Student: Our target is a GYD domain-containing protein, with this sequence: MSTQHTYRVIVRGTFDGLSPESRERLLAEVDAHGLTAMQFTTEGSLAYDRTLKHFSYRLVVVSDAADGEEMAAALAEDRVETALAGLGHGHGPLKSTVTDMDTMKINRRR

The starting design is an 88-residue minibinder: HVLTEEELREKRRRVDEKLEALLEEISEADELFKAGKISQEEFERRLRKVEKELAKQEKIAKSLAFEEGLFAIDFLLFKVEKLIEEAQ

Modelled complex:
């Protein structure tokens, strides 16, 4: 018996303190993270443009429904912080929007 | 009904093309504003126009169940919001 829910979380932020190496890598990959190249993956999708200022990161989080959307947001933000830190990309404060895919009526009617 | 897979892909591609054009409009307005070539009022007018077009594309993308398009639209709306806020 499972109480797990699937959440889609969009985590938004700004790049901050990017090293020259980080800027070079982000620009080298920008076409893969552009609007027409955005693809949903279970690992998440990072979107940004050549200004290297604003980014959005979409993730799927599966977590205990009893912990609610607040826990899903925290898990998603932690994963984004970890992913960006591992790539050496500095960032400012994160904000997120959570959608519980298991309670949306539209999803059940598909 | 019901679109064929080919028709669905083509309609989604057209949304993508419009979003690219809107990003270009945002970028141009931002460059002109930061260069002092347009006023804050004109800058905001252009971005609010883009915002209205994004709302239209959002309705289309929802009707197409175009999740990637909706993500891209969210990114552009976020960018517009922040640029308008920063200009004030």
């Amino acid at each position: 018996m499972s109480t797990q829910h699937t959440y889609r979380v969009i985590v938004r932020g700004t790049f901050d303190g990017l090293s020259p190496e980080s800027r070079e890598r982000l620009l080298a990959e920008v076409d893969a993270h552009g609007l027409t190249a955005m693809q949903f993956t279970t690992e998440g999708s990072l979107a940004y443009d050549r200004t290297l200022k604003h980014f959005s990161y979409r993730l799927v989080v599966v977590s205990d429904a009893a912990d609610g959307e607040e826990m899903a947001a925290a898990l998603a933000e932690d994963r984004v912080e970890t992913a960006l830190a591992g790539l050496g990309h500095g960032h400012g404060p994160l904000k997120s929007t959570v959608t519980d895919m298991d309670t949306m009526k539209i999803n059940r009617r598909r | 009904h019901v679109l064929t897979e080919e028709e669905l892909r083509e309609k989604r591609r057209r949304v993508d093309e419009k979003l690219e054009a809107l990003l270009e409009e945002i970028s141009e307005a931002d460059e002109l504003f930061k260069a002092g070539k347009i006023s804050q009022e004109e800058f905001e007018r252009r971005l609010r126009k883009v915002e209205k077009e994004l709302a239209k594309q959002e309705k289309i993308a929802k009707s197409l169940a175009f999740e990637e398009g909706l993500f891209a639209i969210d990114f552009l709306l976020f960018k517009v919001e922040k640029l308008i806020e920063e200009a004030q």

How does it sit on the target?

Tutor: Every structure and binding effect we discuss is computed rather than measured. The binder's third helix lies across the target's strands and neighbouring loops. From that helix, F71 rests against a patch including target I10, M38 and R58, F75 against target L35, Y48 and H54 through S56, and F78 against target R12, G13 and H54. Binder E67, D74, K79 and E86 form salt bridges with target R8, R12, D49 and K53, respectively. The first helix meets the target loop carrying L35 and T36.

We compare each mutant with the parent, meaning the best design so far.

Student: Binder E20 lies against target T36 and hydrogen-bonds to its side chain and backbone. Judge E to D at position 20: does predicted binding drop?

Tutor: Yes, it drops sharply, and the mutant has no reliable bound structure. Aspartate keeps the charge but is one carbon shorter, so it may fail to reach the loop.

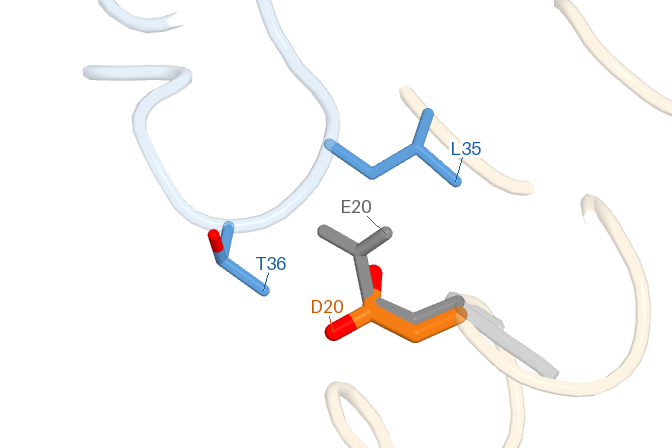
E to D at position 20, overlaid on the parent's pose near target L35 and T36, with the old side chain gray, the new one orange and target residues blue. Here and below, any dashes link polar atoms that lie close in one sampled model; the description keeps to bonds found in a majority of the models.

Student: Binder L19, in the first helix, only grazes target L35. True or false: with L to I at position 19, the mutant is predicted to bind less tightly than the parent.

Tutor: True, far less tightly, and its placement becomes uncertain. So faint a contact doesn't explain that. Isoleucine branches next to the backbone, which might disturb the helix or the binder's own packing.

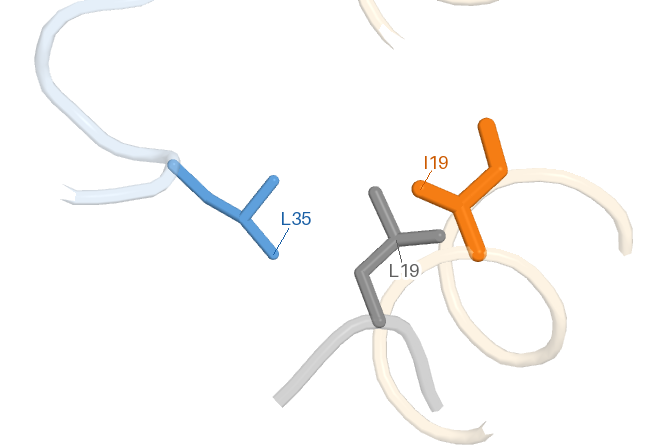
L to I at position 19, beside target L35.

Student: Near the end of the third helix, E86 pairs with target K53. Is E to N at position 86 likely to harm binding?

Tutor: Yes, it is predicted to be very harmful. No dependable complex emerges. Asparagine is shorter and neutral, so losing the salt bridge is a plausible cause.

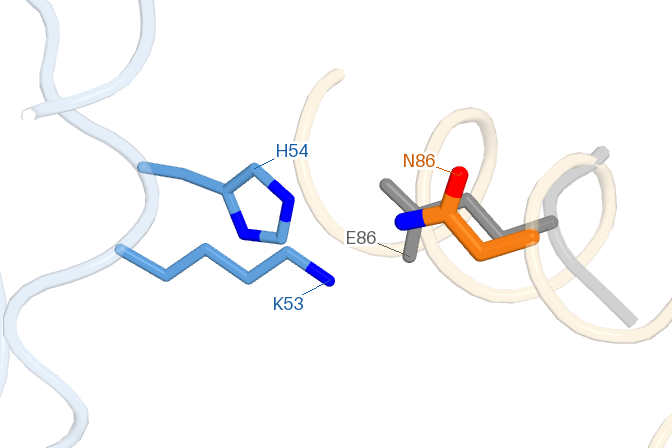
E to N at position 86, overlaid on the parent's pose with target K53 and H54.

Student: Binder F71 contacts target I10, M38, S45, A47, S56, Y57 and R58. I'm tempted to drop F to M at position 71 from the panel. Would I miss a better binder?

Tutor: No, drop it; predicted binding declines steeply, with no clear docking position. Methionine is hydrophobic too, but its thin, flexible chain probably cannot cover this broad patch as a ring does.

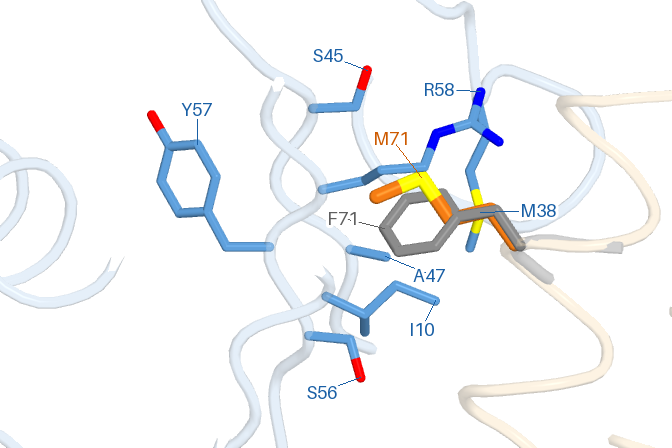
F to M at position 71, overlaid on the parent's pose among target I10, M38, S45, A47, S56, Y57 and R58.

Student: E68, in the third helix, only brushes target M38, Q39, F40 and R58. Does E to R at position 68 reduce the computed affinity?

Tutor: No, it raises it, and this mutant becomes the parent. R68 hydrogen-bonds to the backbone of target L35 and leans on T36. Arginine can donate a hydrogen bond to a backbone carbonyl, which glutamate cannot, and that may secure the loop. Other contacts shift too: binder E20 gains target L35, binder L23 gains target D49, and binder D16 loses target T36.

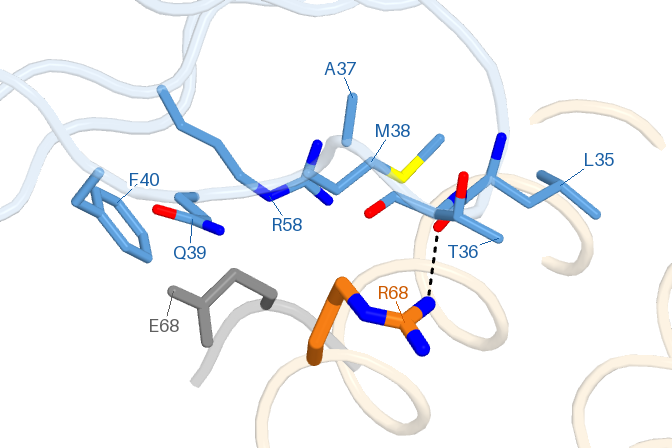
E to R at position 68, with target L35 through F40 and R58.

Student: In this parent, binder D74 forms salt bridges with R12 and R58 on the target's strands. Would you expect D to R at position 74 to loosen the hold?

Tutor: Yes, the modelled hold loosens greatly, leaving no trustworthy bound arrangement. A positive charge facing those arginines presumably turns attraction into repulsion.

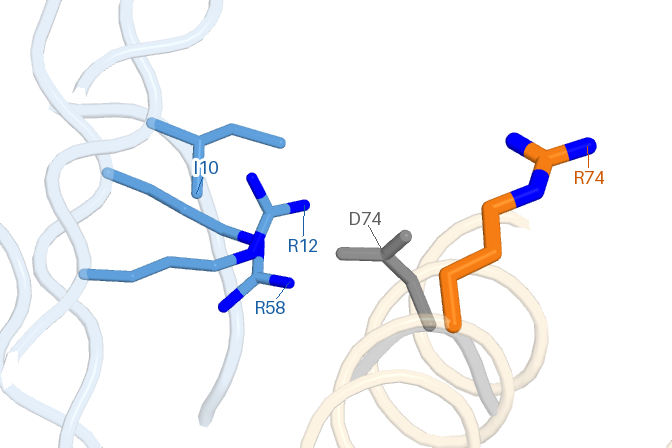
D to R at position 74, overlaid on the parent's pose near target I10, R12 and R58.

Student: Next along the helix, F75 nestles against target M38, Y48, H54 and F55. Judge F to M at position 75: does binding drop?

Tutor: Yes, predicted binding drops a long way, and the binder cannot be placed with confidence. That site is rich in rings, so it likely suits a flat aromatic partner better than a flexible chain.

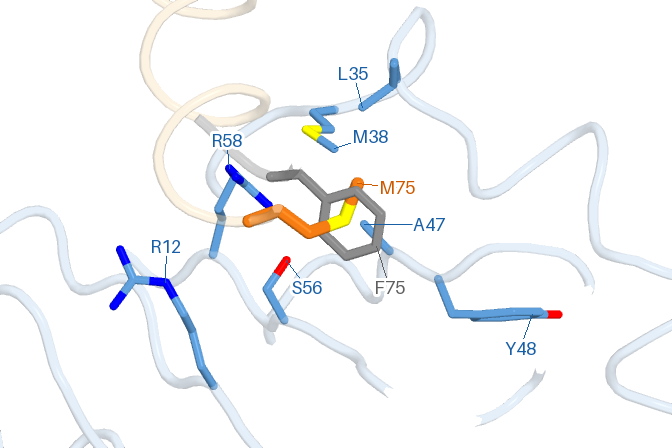
F to M at position 75, with target R12, L35, M38, A47, Y48, S56 and R58.

Student: K82, further along the third helix, rests on target H54. True or false: K to S at position 82 gives a mutant that binds less tightly than the parent.

Tutor: False; it is predicted to bind far more tightly, so we carry S82 forward alongside R68. Serine keeps the contact with target H54 and adds a hydrogen bond to it, while binder E86 loses its own bond to that histidine. Binder F78 also picks up target G13. A small hydroxyl-bearing side chain seems to fit here better than a long, charged one.

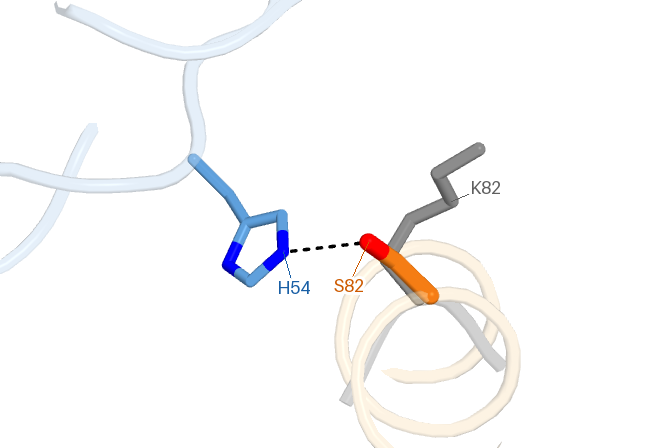
K to S at position 82, beside target H54.

Student: Binder F75 now touches target L35 as well as M38, Y48, H54 and F55. Is F to K at position 75 likely to be harmful?

Tutor: Yes, likely harmful, according to the prediction. The binder sits differently, and K75 touches only target H54. Lysine is costly to bury and, like methionine, has no ring, so both results suggest this site prefers an aromatic residue.

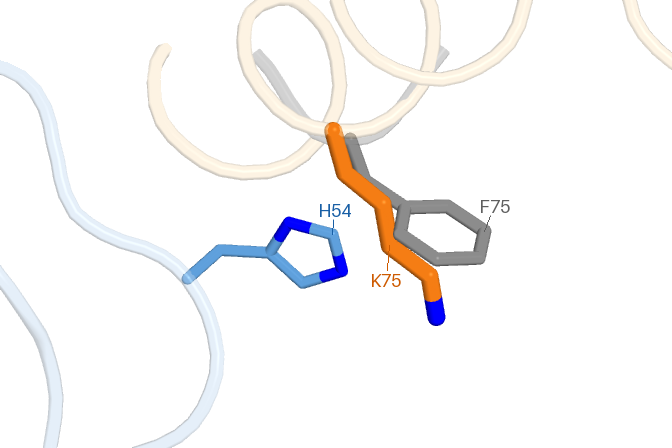
F to K at position 75 near target H54, with the parent overlaid on the mutant's pose.

Student: In the current parent, binder E20 just sits against target L35. I'm tempted to drop E to Y at position 20. Would that mean missing a better binder?

Tutor: Yes, keep it; it is predicted to bind better and becomes the parent, retaining R68 and S82. Y20 lies against both L35 and T36 of the target. Its long, broad side chain probably covers more of the loop, consistent with the idea that aspartate lacks reach.

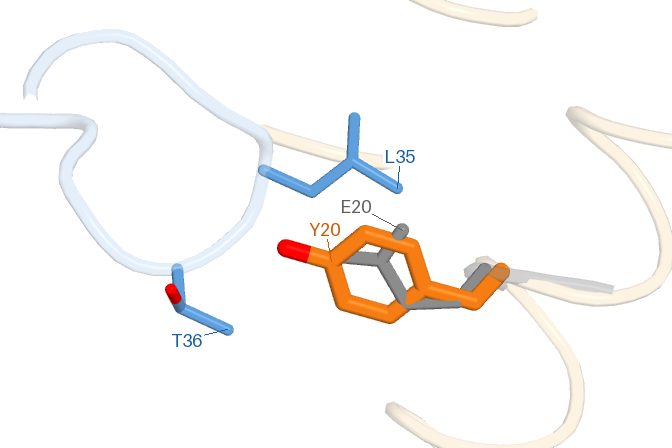
E to Y at position 20, with target L35 and T36.

Student: Binder E86 still has its salt bridge to target K53. Does E to Y at position 86 reduce affinity?

Tutor: Yes, it greatly reduces the computed affinity. Y86 finds no lasting contact with the target. Since both asparagine and tyrosine fare badly despite their different sizes, the negative charge is probably what matters.

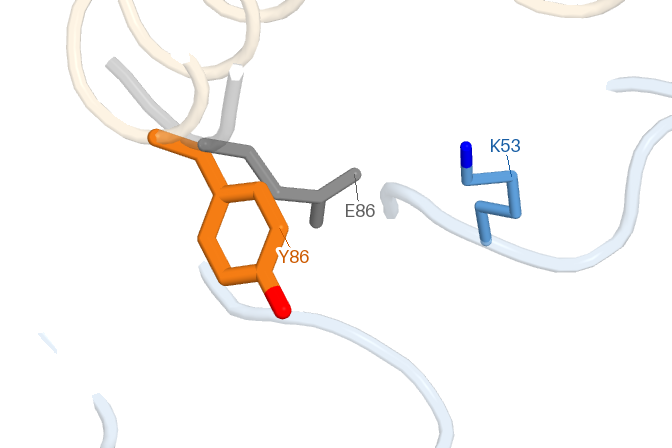
E to Y at position 86, near target K53.

Student: Binder Y20 covers target L35 and T36. Would you expect Y to L at position 20 to loosen the hold?

Tutor: Yes, the predicted hold loosens. L20 keeps target T36 but loses L35. Further away, target R58 loses its salt bridge with binder D74 and its backbone hydrogen bond with binder F71, though some new packing appears elsewhere. Hydrophobicity alone seems insufficient without tyrosine's span.

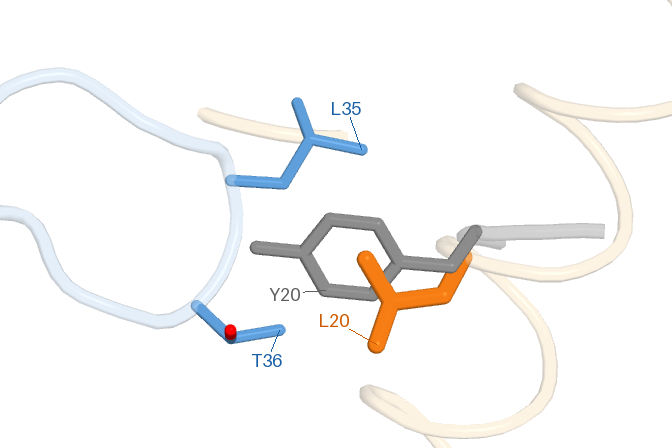
Y to L at position 20, with target L35 and T36.

Student: E67, in the third helix, pairs with R8 on a target strand. Judge E to H at position 67: does modelled binding drop?

Tutor: Yes, it drops. H67 makes no consistent contact with the target. Histidine is mostly neutral, so it presumably cannot replace the attraction between glutamate and arginine.

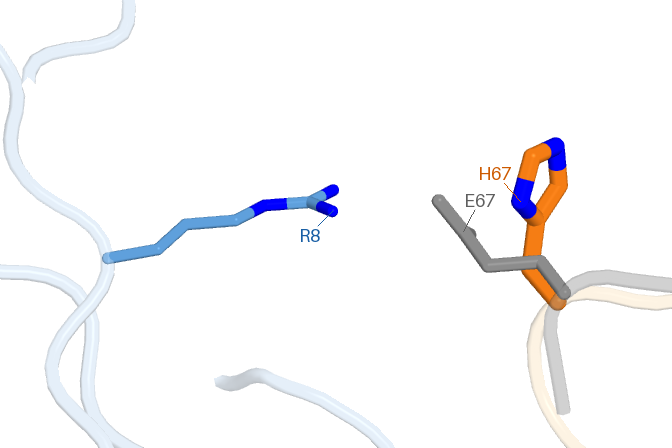
E to H at position 67, near target R8.

Student: Back to binder Y20 and its contacts with target L35 and T36. True or false: Y to N at position 20 weakens predicted binding relative to the parent.

Tutor: True, it weakens it. N20 merely skims target L35. Asparagine can form hydrogen bonds but, like aspartate, is probably too short to engage this loop well.

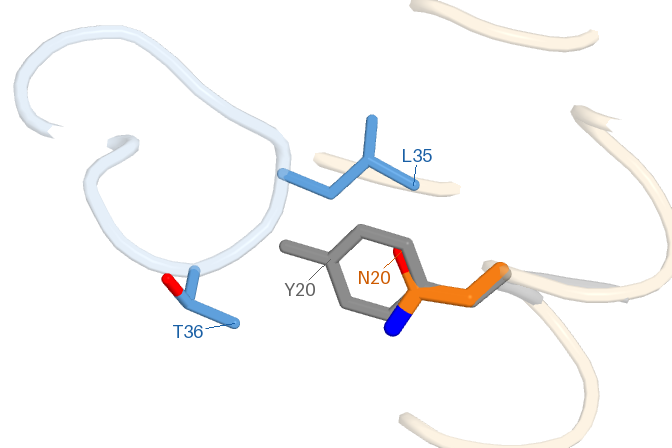
Y to N at position 20, with target L35 and T36.

Student: Binder S82 touches target H54 and hydrogen-bonds to it. Is S to T at position 82 likely to harm binding?

Tutor: Yes, the predicted harm is large. T82 still touches target H54, but the hydrogen bond disappears. Threonine's extra methyl group may turn its hydroxyl away, so having the same chemical group doesn't guarantee the same interaction.

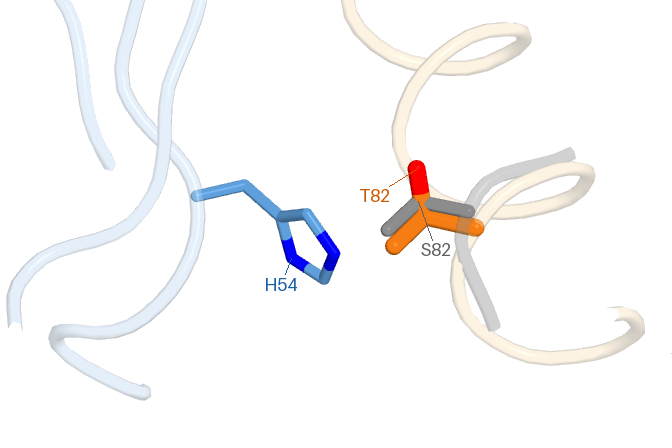
S to T at position 82, beside target H54.

Student: L23, in the first helix, leans on target D49. I'm tempted to drop L to I at position 23. Would I miss a better binder?

Tutor: No, drop it; computed binding declines sharply. I23 has only a glancing contact with target L35. Binder Y20 gains a hydrogen bond to target T36 but loses target L35, and binder F71 loses its backbone hydrogen bond to target R58. Moving the side chain's branch point may shift how both helices settle.

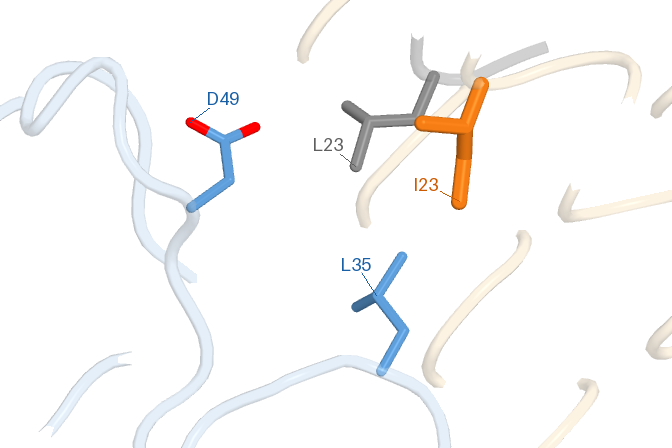
L to I at position 23, with target L35 and D49.

Student: The parent retains the salt bridge from binder E67 to target R8. Does E to W at position 67 reduce affinity?

Tutor: Yes, it reduces predicted affinity by a wide margin. W67 loses the bridge and hardly reaches target R58. Binder F71 trades target Q39 and F40 for S45, A47 and S56, and loses its backbone hydrogen bond to target R58. As with histidine the charge is gone, and the added bulk may also unsettle nearby packing.

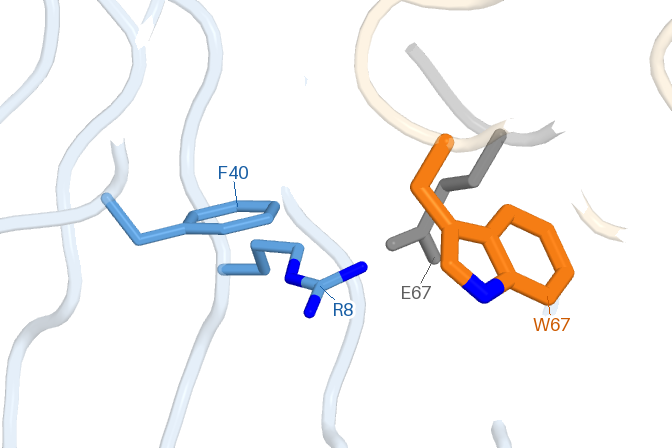
E to W at position 67, near target R8 and F40.

Student: Which design comes out best overall?

Tutor: The one combining E to Y at position 20, E to R at position 68 and K to S at position 82. It is predicted to bind far better than the starting design, and its interface is modelled with confidence.

Its sequence is: HVLTEEELREKRRRVDEKLYALLEEISEADELFKAGKISQEEFERRLRKVEKELAKQEKIAKSLAFERGLFAIDFLLFKVESLIEEAQ

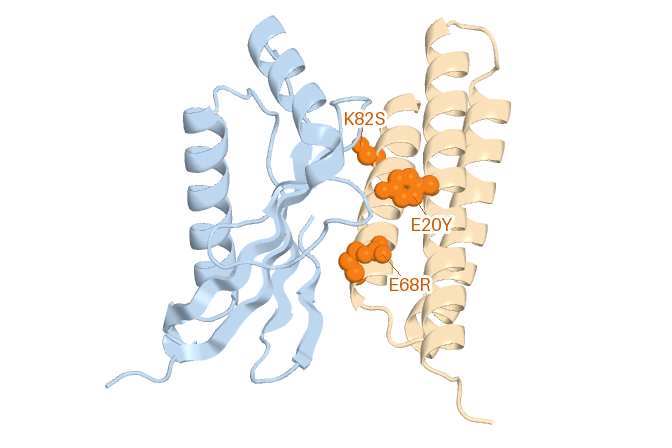
The final complex, with the target pale blue, the binder pale orange and the changed side chains Y20, R68 and S82 as orange spheres.

Student: So what does this target want from a binder?

Tutor: The predictions favor an aromatic centre on the third helix, with F71 against target M38, Q39, F40 and R58, and F75 against target L35, M38, Y48, H54 and F55. Around it, they favor acidic residues facing positive ones: binder E67 with target R8, binder D74 with target R12 and R58, and binder E86 with target K53. Binder F78 and K79 also sit in the interface, though no mutant tests them.

At the target's L35 and T36 loop, they favor a broad tyrosine at binder position 20 and an arginine at 68 that reaches the backbone. At target H54, they favor a small serine at binder position 82, positioned to hydrogen-bond.

They argue against replacing the central rings with flexible chains, neutralizing or reversing those acidic charges, and shortening position 20. Even conservative swaps deserve caution: isoleucine at 19 or 23 and threonine at 82 all add a branch next to the helical backbone, and each is predicted to weaken binding greatly.